Student: Which surface does this minibinder cover on its target, a C-type lectin domain-containing protein from Dreissena polymorpha?

The target sequence is: MLKMDNPKLTLFLFVCFQAETMASPPALTFCMDNWVAFKGSCYYFHHSAQSFTEAQHACLQMNSNLVQIDSEAEDKFIKDFLSYQTPNFWWVGLSDDDIEGIWSWVGSKDTPTFTDWFPGEPNNANNEDCAILDINHQFKWTDIACSKLLYSICEIQSESSAPEVIG

The starting binder is: MPDETEEERYRRFFEVRLPTLVLDLRLYAKFVIENNGGGPISEEDFQQLKYLLQKIVDAMEDYQ

Computed backbone of the complex, before any changes:
Amino acid sequence: MLKMDNPKLTLFLFVCFQAETMASPPALTFCMDNWVAFKGSCYYFHHSAQSFTEAQHACLQMNSNLVQIDSEAEDKFIKDFLSYQTPNFWWVGLSDDDIEGIWSWVGSKDTPTFTDWFPGEPNNANNEDCAILDINHQFKWTDIACSKLLYSICEIQSESSAPEVIG
Amino acid sequence: MPDETEEERYRRFFEVRLPTLVLDLRLYAKFVIENNGGGPISEEDFQQLKYLLQKIVDAMEDYQ
């Protein structure tokens, strides 16, 4: 028999069980070890300098994609997290490689609905362009040659139900 | 941890894993404060904070 030192804890567990059985899958964000949880997604901050293509390949090996940023809340959370990491530039999963002049997310192939470009960006030079979170501009987005070797952020959707995540 | 030294185990936990978990919790709390406009916390946000706190507890238990 579990020793319950607080009857309010017992009531709390009962309320949590009722919510899980009565509602749609819980909105909790469950993530693997070393992945950061935020509002339905899990993020891995990969501290390895790689080209855009190498970084996307590394994310795919972790069953993920380079990050897709769809909202101001997501953008702000990521920027805040980056401010505590090793100072660097970070790939996001946005490029114009598929259709010249049209930026799309590498994982979903969608065009962006939210952007946070630094004023005057992207400048669409003749080079193949990929998007970064630019530490020199408070992590606003800028475009750069996709061959640069930079850190990256991988993202995978968290399960809508409470997944079996250990860790 | 068969090939890991005591120093490597210490660094991996106290310099990487634990600070990452604490930062996730801290920044989620910041998100809640900024998003709720002084109103009551939603049940979903409250449970997410508890989950993030439980991850810290679990990581500490695993370290022992």

Tutor: Binder helix 1 lies across a target strand, around Val36 to Phe38, and a target helix bearing Phe77, Asp80, Phe81 and Tyr84. Binder helix 2 meets the target loop around Thr29 to Cys31. All structures and outcomes here come from computation, not laboratory measurement. Each mutant is compared with the template, the best design so far.

Student: How does Leu53Ala compare with the starting template?

Tutor: Its predicted affinity falls short. Binder Leu53, in helix 2, has no lasting target contact, and the mutant cannot be placed reliably. Contacts don't explain the loss, though leucine may support the binder's own fold.

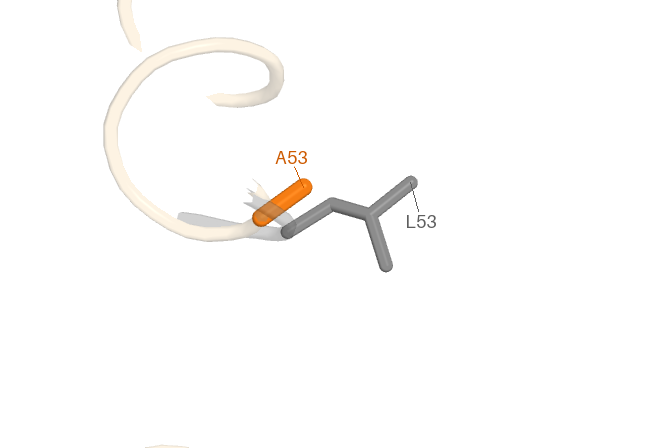
Leu53Ala, with the old side chain gray and the new orange; target residues, blue in other close-ups, are too distant to draw. Dashes in these pictures mark polar contacts in a single prediction; some don't hold up in repeat predictions, and the text doesn't count them.

Student: Is the effect of Leu23Arg positive, negative or null?

Tutor: Strongly negative, by prediction. Leu23, in binder helix 1, rests against target Phe81 and Tyr84, while the arginine mutant has no dependable binding position. A long, charged side chain probably suits this aromatic patch poorly.

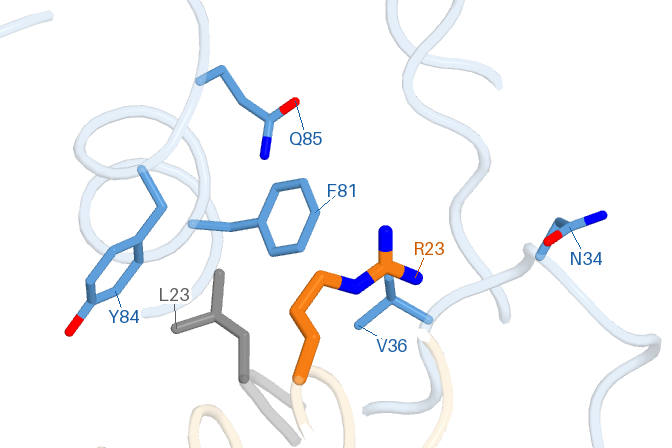
Leu23Arg with target Asn34, Val36, Phe81, Tyr84 and Gln85.

Student: Would Phe46Leu/Gln48Tyr strengthen the grip?

Tutor: No, the modelled grip weakens. In binder helix 2, Phe46 only grazes target Phe12, but Gln48 lies against target Thr29 and hydrogen-bonds to its backbone. The mutant's placement is uncertain. Losing that bond could matter, but the two changes can't be separated.

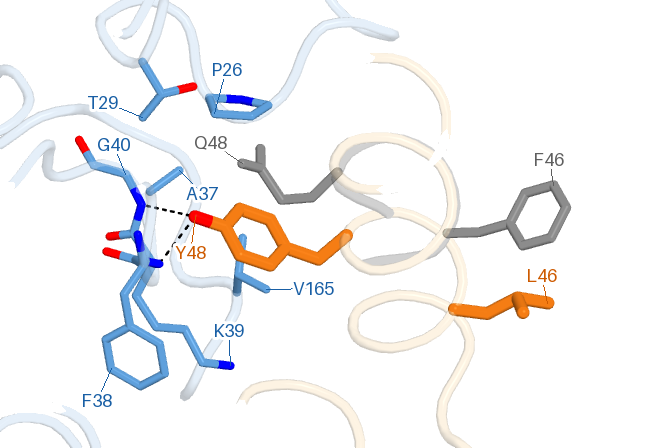
Phe46Leu/Gln48Tyr with target residues including Pro26, Thr29, Phe38 and Lys39.

Student: Is Gln48Val/Lys55Phe tolerated?

Tutor: No, much of the predicted affinity is lost, and no clear bound arrangement emerges. Valine's side chain cannot make glutamine's hydrogen bond to target Thr29. Binder Lys55, also in helix 2, only brushes target Cys31, Met32 and Trp35, where a rigid ring might fit badly. Either change could be responsible.

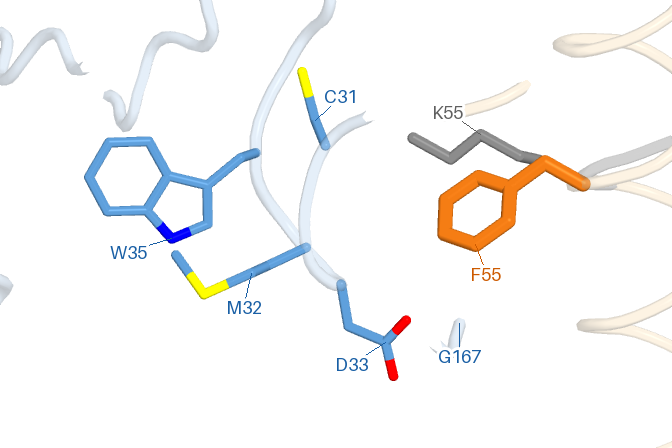
Lys55Phe, overlaid on the template's pose, with target Cys31, Met32, Asp33 and Trp35.

Student: Does Glu44Trp improve or worsen binding?

Tutor: It greatly worsens predicted binding. Glu44, in binder helix 2, skims target Ala27 and Leu28, and the mutant has no trustworthy placement. Such light contacts leave the size of the loss unexplained.

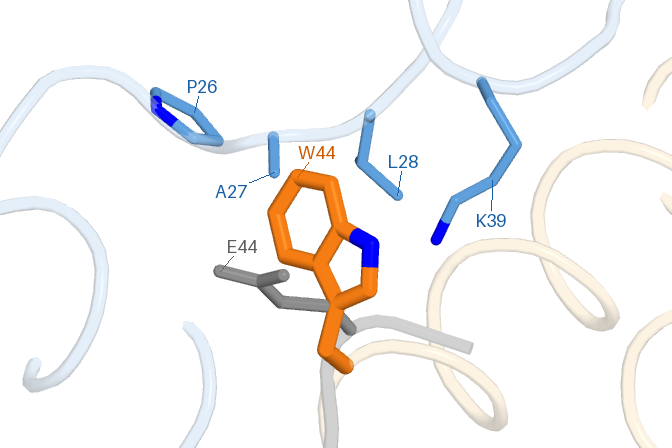
Glu44Trp, overlaid on the template's pose, with target Pro26, Ala27, Leu28 and Lys39.

Student: How does Tyr51Ser measure up to the template?

Tutor: It is predicted to bind less well. Tyr51, in binder helix 2, leans on target Phe30 and hydrogen-bonds to the backbone of target Cys31. The mutant's contacts are unresolved, but serine is probably too short to do either job.

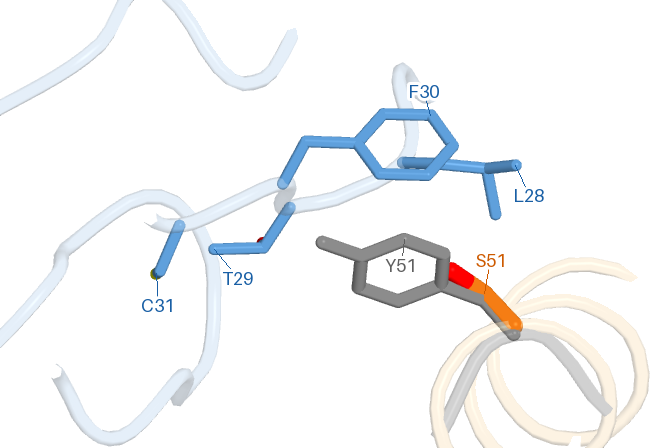
Tyr51Ser with target Leu28, Thr29, Phe30 and Cys31.

Student: What is the effect of Tyr28Phe/Phe31Tyr on affinity?

Tutor: Positive, as computed, so this mutant becomes the template. Both rings, in binder helix 1, sit against target Phe38 and Lys39 before and after, and binder Gln47 gains contact with target Pro26. In effect, a hydroxyl moves between rings, perhaps leaving a spot that prefers a nonpolar group. This pair alone can't show which change helps.

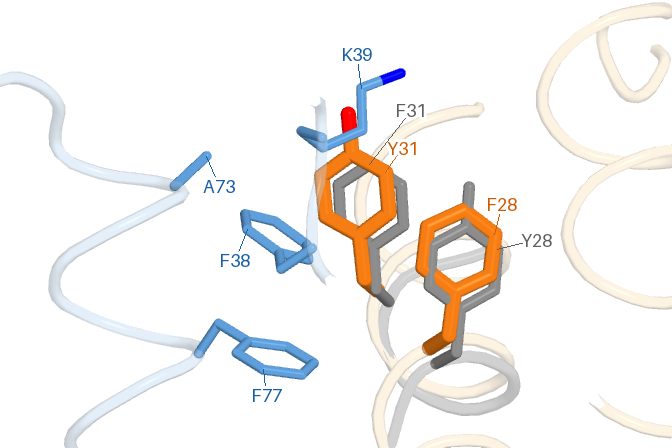
Tyr28Phe/Phe31Tyr with target Phe38, Lys39, Ala73 and Phe77.

Student: Would Lys55Ser tighten the binder's hold?

Tutor: Yes, predicted binding strengthens greatly, and serine joins the template. Binder Lys55 only grazes target Cys31 and Trp35, and serine makes no persistent target contact. Lysine may carry a cost here, but the contacts don't reveal one.

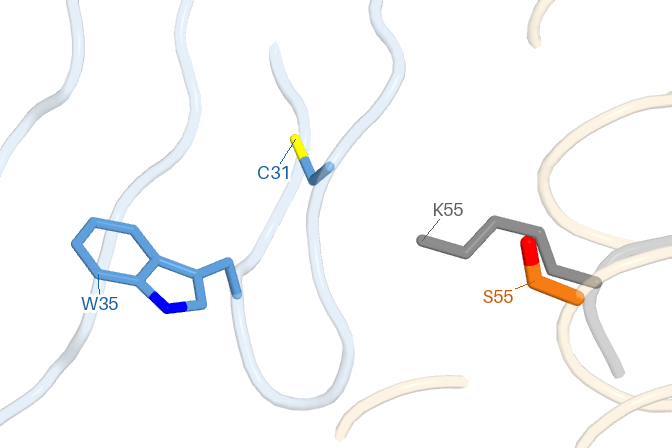
Lys55Ser with target Cys31 and Trp35.

Student: Is Leu52Phe tolerated without loss of affinity?

Tutor: No, computed affinity drops sharply. Leu52, in binder helix 2, scarcely reaches target Ala37, whereas phenylalanine presses against it. More contact need not mean a better fit: the larger ring may crowd the interface or disturb the binder's helices.

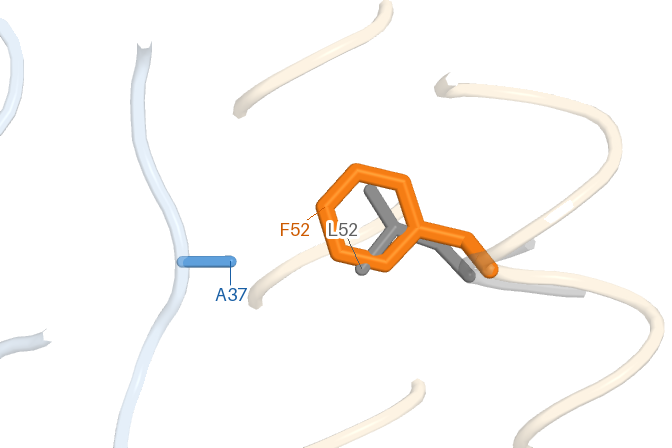
Leu52Phe with target Ala37.

Student: Does Lys30Glu help or hurt binding?

Tutor: It hurts badly, by prediction. Lys30, in binder helix 1, forms a salt bridge with target Asp80, and the mutant cannot be positioned with confidence. Reversing the charge probably turns that attraction into repulsion.

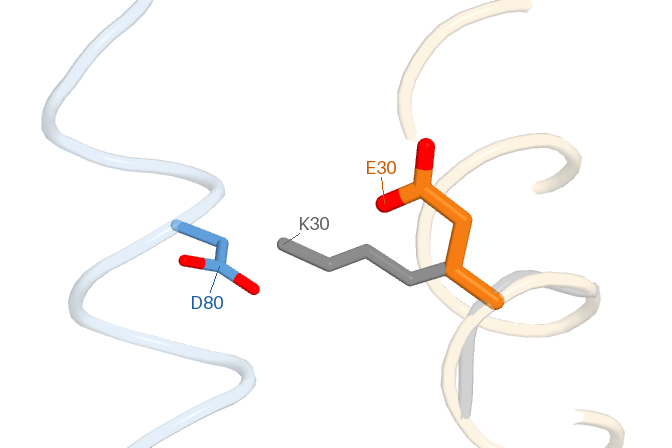
Lys30Glu, overlaid on the template's pose, with target Asp80.

Student: How does Glu43Val compare with the template?

Tutor: It falls far short in predicted affinity. Glu43, in binder helix 2, has only a glancing contact with target Pro26, and the mutant's position is unclear. That contact explains little, though valine's weaker tendency to form helices might contribute.

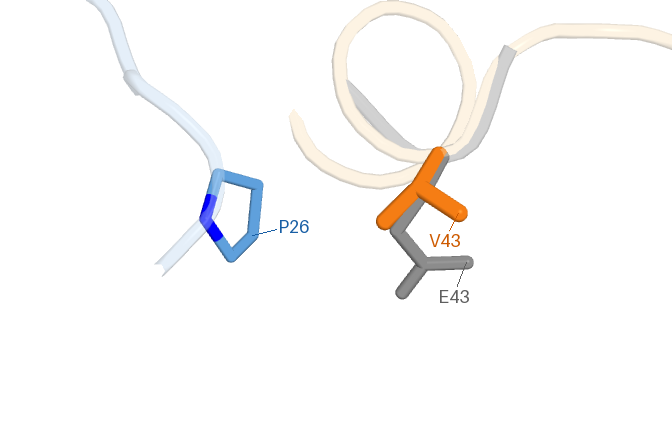
Glu43Val, overlaid on the template's pose, with target Pro26.

Student: Is Leu23Val positive, negative or null for affinity?

Tutor: Negative, as modelled. Valine keeps leucine's contacts with target Phe81 and Tyr84, and binder Leu27 now also meets that tyrosine. Staying hydrophobic appears less costly than introducing arginine, but the shorter side chain probably fills the space less well than leucine.

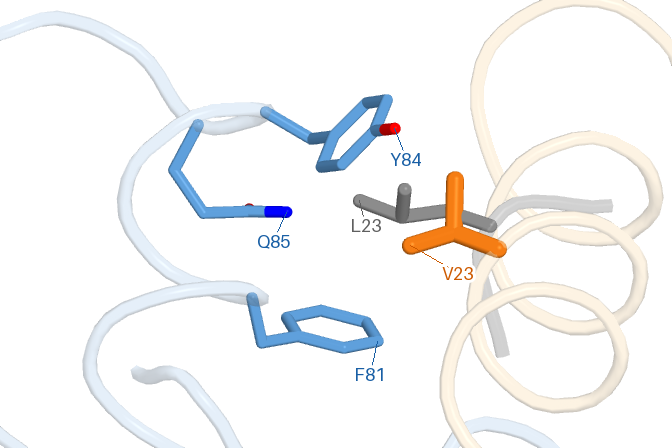
Leu23Val with target Phe81, Tyr84 and Gln85.

Student: Would Thr20Val/Glu44Gln strengthen the grip?

Tutor: No, the expected grip is far weaker, with no reliable bound arrangement. Thr20, in binder helix 1, lightly touches target Val36 and Phe81, while binder Glu44 skims target Pro26, Ala27 and Lys39. Both mutants that remove Glu44's charge fare badly, hinting at an attraction to that lysine, but Thr20Val could also cause this loss.

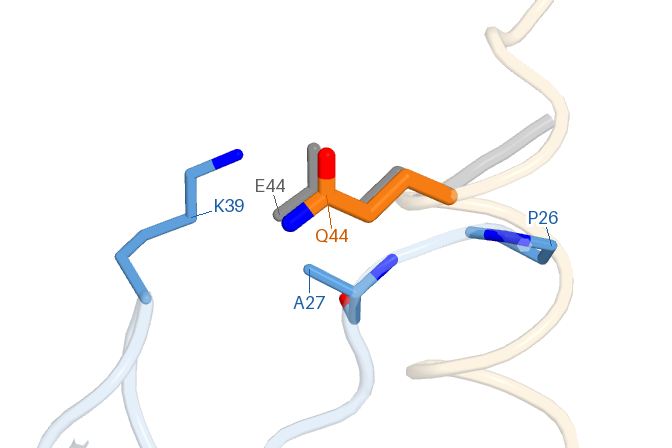
Glu44Gln, overlaid on the template's pose, with target Pro26, Ala27 and Lys39.

Student: Does the binder tolerate Leu27Tyr/Asp45Glu?

Tutor: No, predicted affinity falls steeply, and the mutant's contacts are uncertain. Leu27, in binder helix 1, nestles against target Phe77, Asp80 and Phe81, and Asp45, in helix 2, forms a salt bridge with target Lys39. Tyrosine may be too bulky, or the longer glutamate may misalign the bridge; the pair doesn't distinguish these.

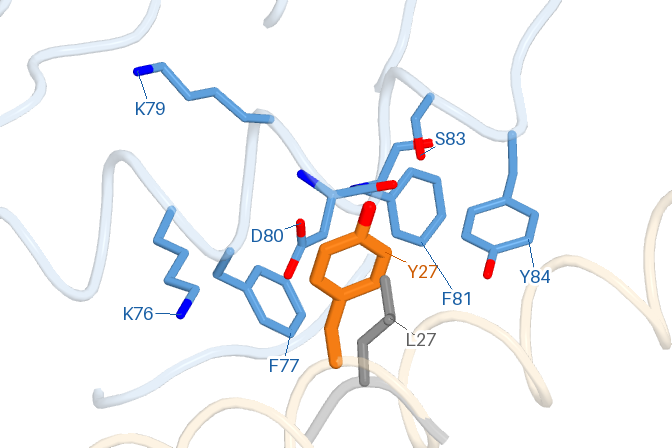
Leu27Tyr, overlaid on the template's pose, with target residues including Phe77, Asp80, Phe81 and Tyr84.

Student: Does Asp24Asn improve or worsen binding?

Tutor: It improves predicted binding and is carried into the template. At this position in binder helix 1, both residues touch target Val36 and hydrogen-bond to the backbone of target Ala37, though only aspartate also packs against that alanine. A neutral amide is probably easier than a charge to bury beside these nonpolar residues.

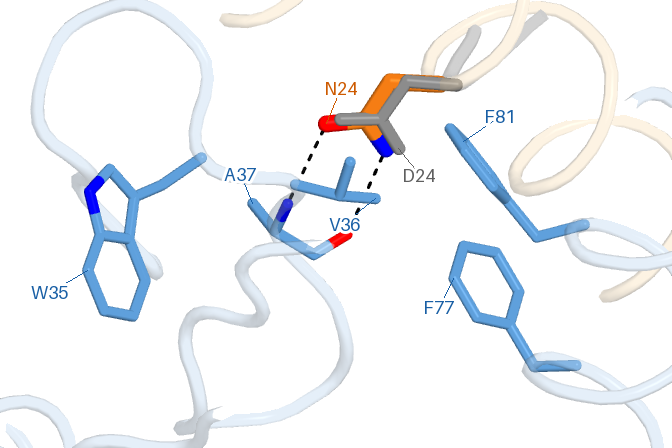
Asp24Asn with target Trp35, Val36, Ala37, Phe77 and Phe81.

Student: How does Ser55Arg compare with that template?

Tutor: It matches it closely in predicted affinity, so serine stays. Arginine adds hydrogen bonds to the backbone of target Met32 and Trp35, where serine has no lasting contact. Those bonds may offset the cost of confining a long side chain. Since arginine is tolerated, length or positive charge alone can't explain lysine's poorer showing.

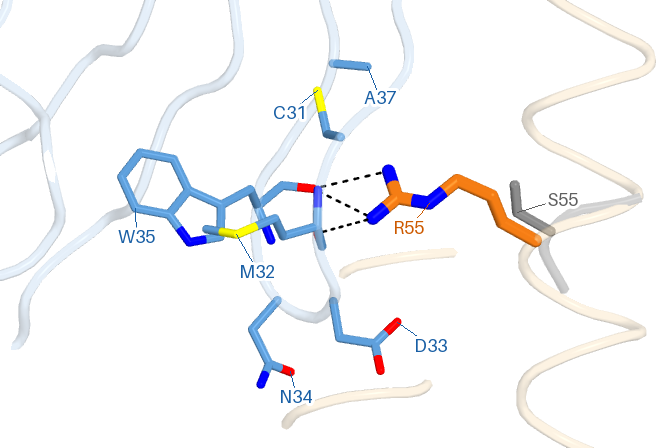
Ser55Arg with target residues including Cys31, Met32, Asp33 and Trp35.

Student: What is the effect of Tyr31Phe on affinity?

Tutor: About null, by prediction, so tyrosine stays. Either ring lies against target Phe38 and Lys39, and the hydroxyl seems dispensable. This suggests that Tyr28Phe supplies the gain in the earlier pair, although the template now differs elsewhere too.

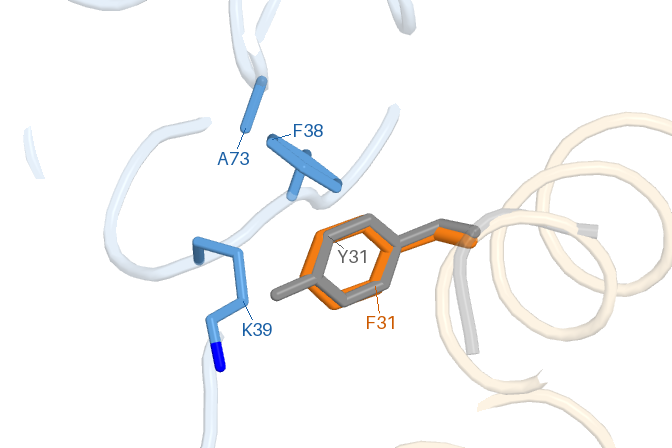
Tyr31Phe with target Phe38, Lys39 and Ala73.

Student: Which design is best overall?

Tutor: The one carrying Asp24Asn/Tyr28Phe/Phe31Tyr/Lys55Ser. It is predicted to bind far better than the start, and its interface is modelled with confidence.

Its sequence is: MPDETEEERYRRFFEVRLPTLVLNLRLFAKYVIENNGGGPISEEDFQQLKYLLQSIVDAMEDYQ

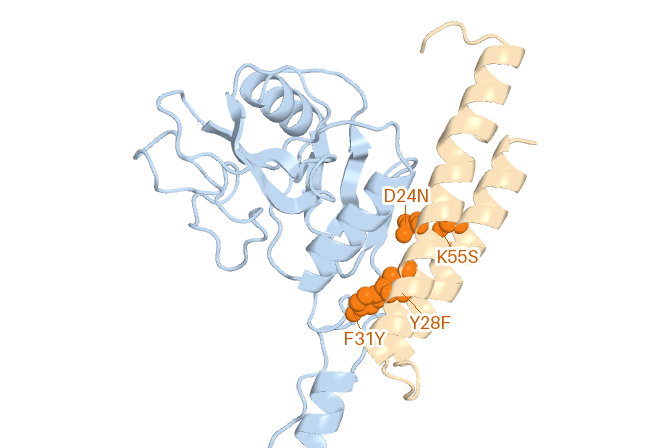
The whole final complex, with the target pale blue, the binder pale orange and side chains that differ from the start as orange spheres.

Student: So what does this target want from a binder?

Tutor: On binder helix 1, the predictions favor leucines at 23 and 27 against the target's aromatic helix, a neutral amide at 24 bonding to the strand's backbone, and rings against target Phe38 and Lys39: apparently phenylalanine at 28, and either phenylalanine or tyrosine at 31. On binder helix 2, they favor Gln48 bonding to target Thr29, Tyr51 covering target Leu28 and Phe30, and serine or arginine over lysine at 55.

Binder Arg17, Lys30 and Asp45 form salt bridges with target Asp33, Asp80 and Lys39, respectively, and binder Arg26 hydrogen-bonds to target Tyr84. Of these, only Lys30 is tested alone.

In the binder, the predictions disfavor arginine or valine at 23, a negative charge at 30, serine at 51 and phenylalanine at 52. They also favor keeping Glu43, Glu44 and Leu53, so little target contact does not make a position safe to change.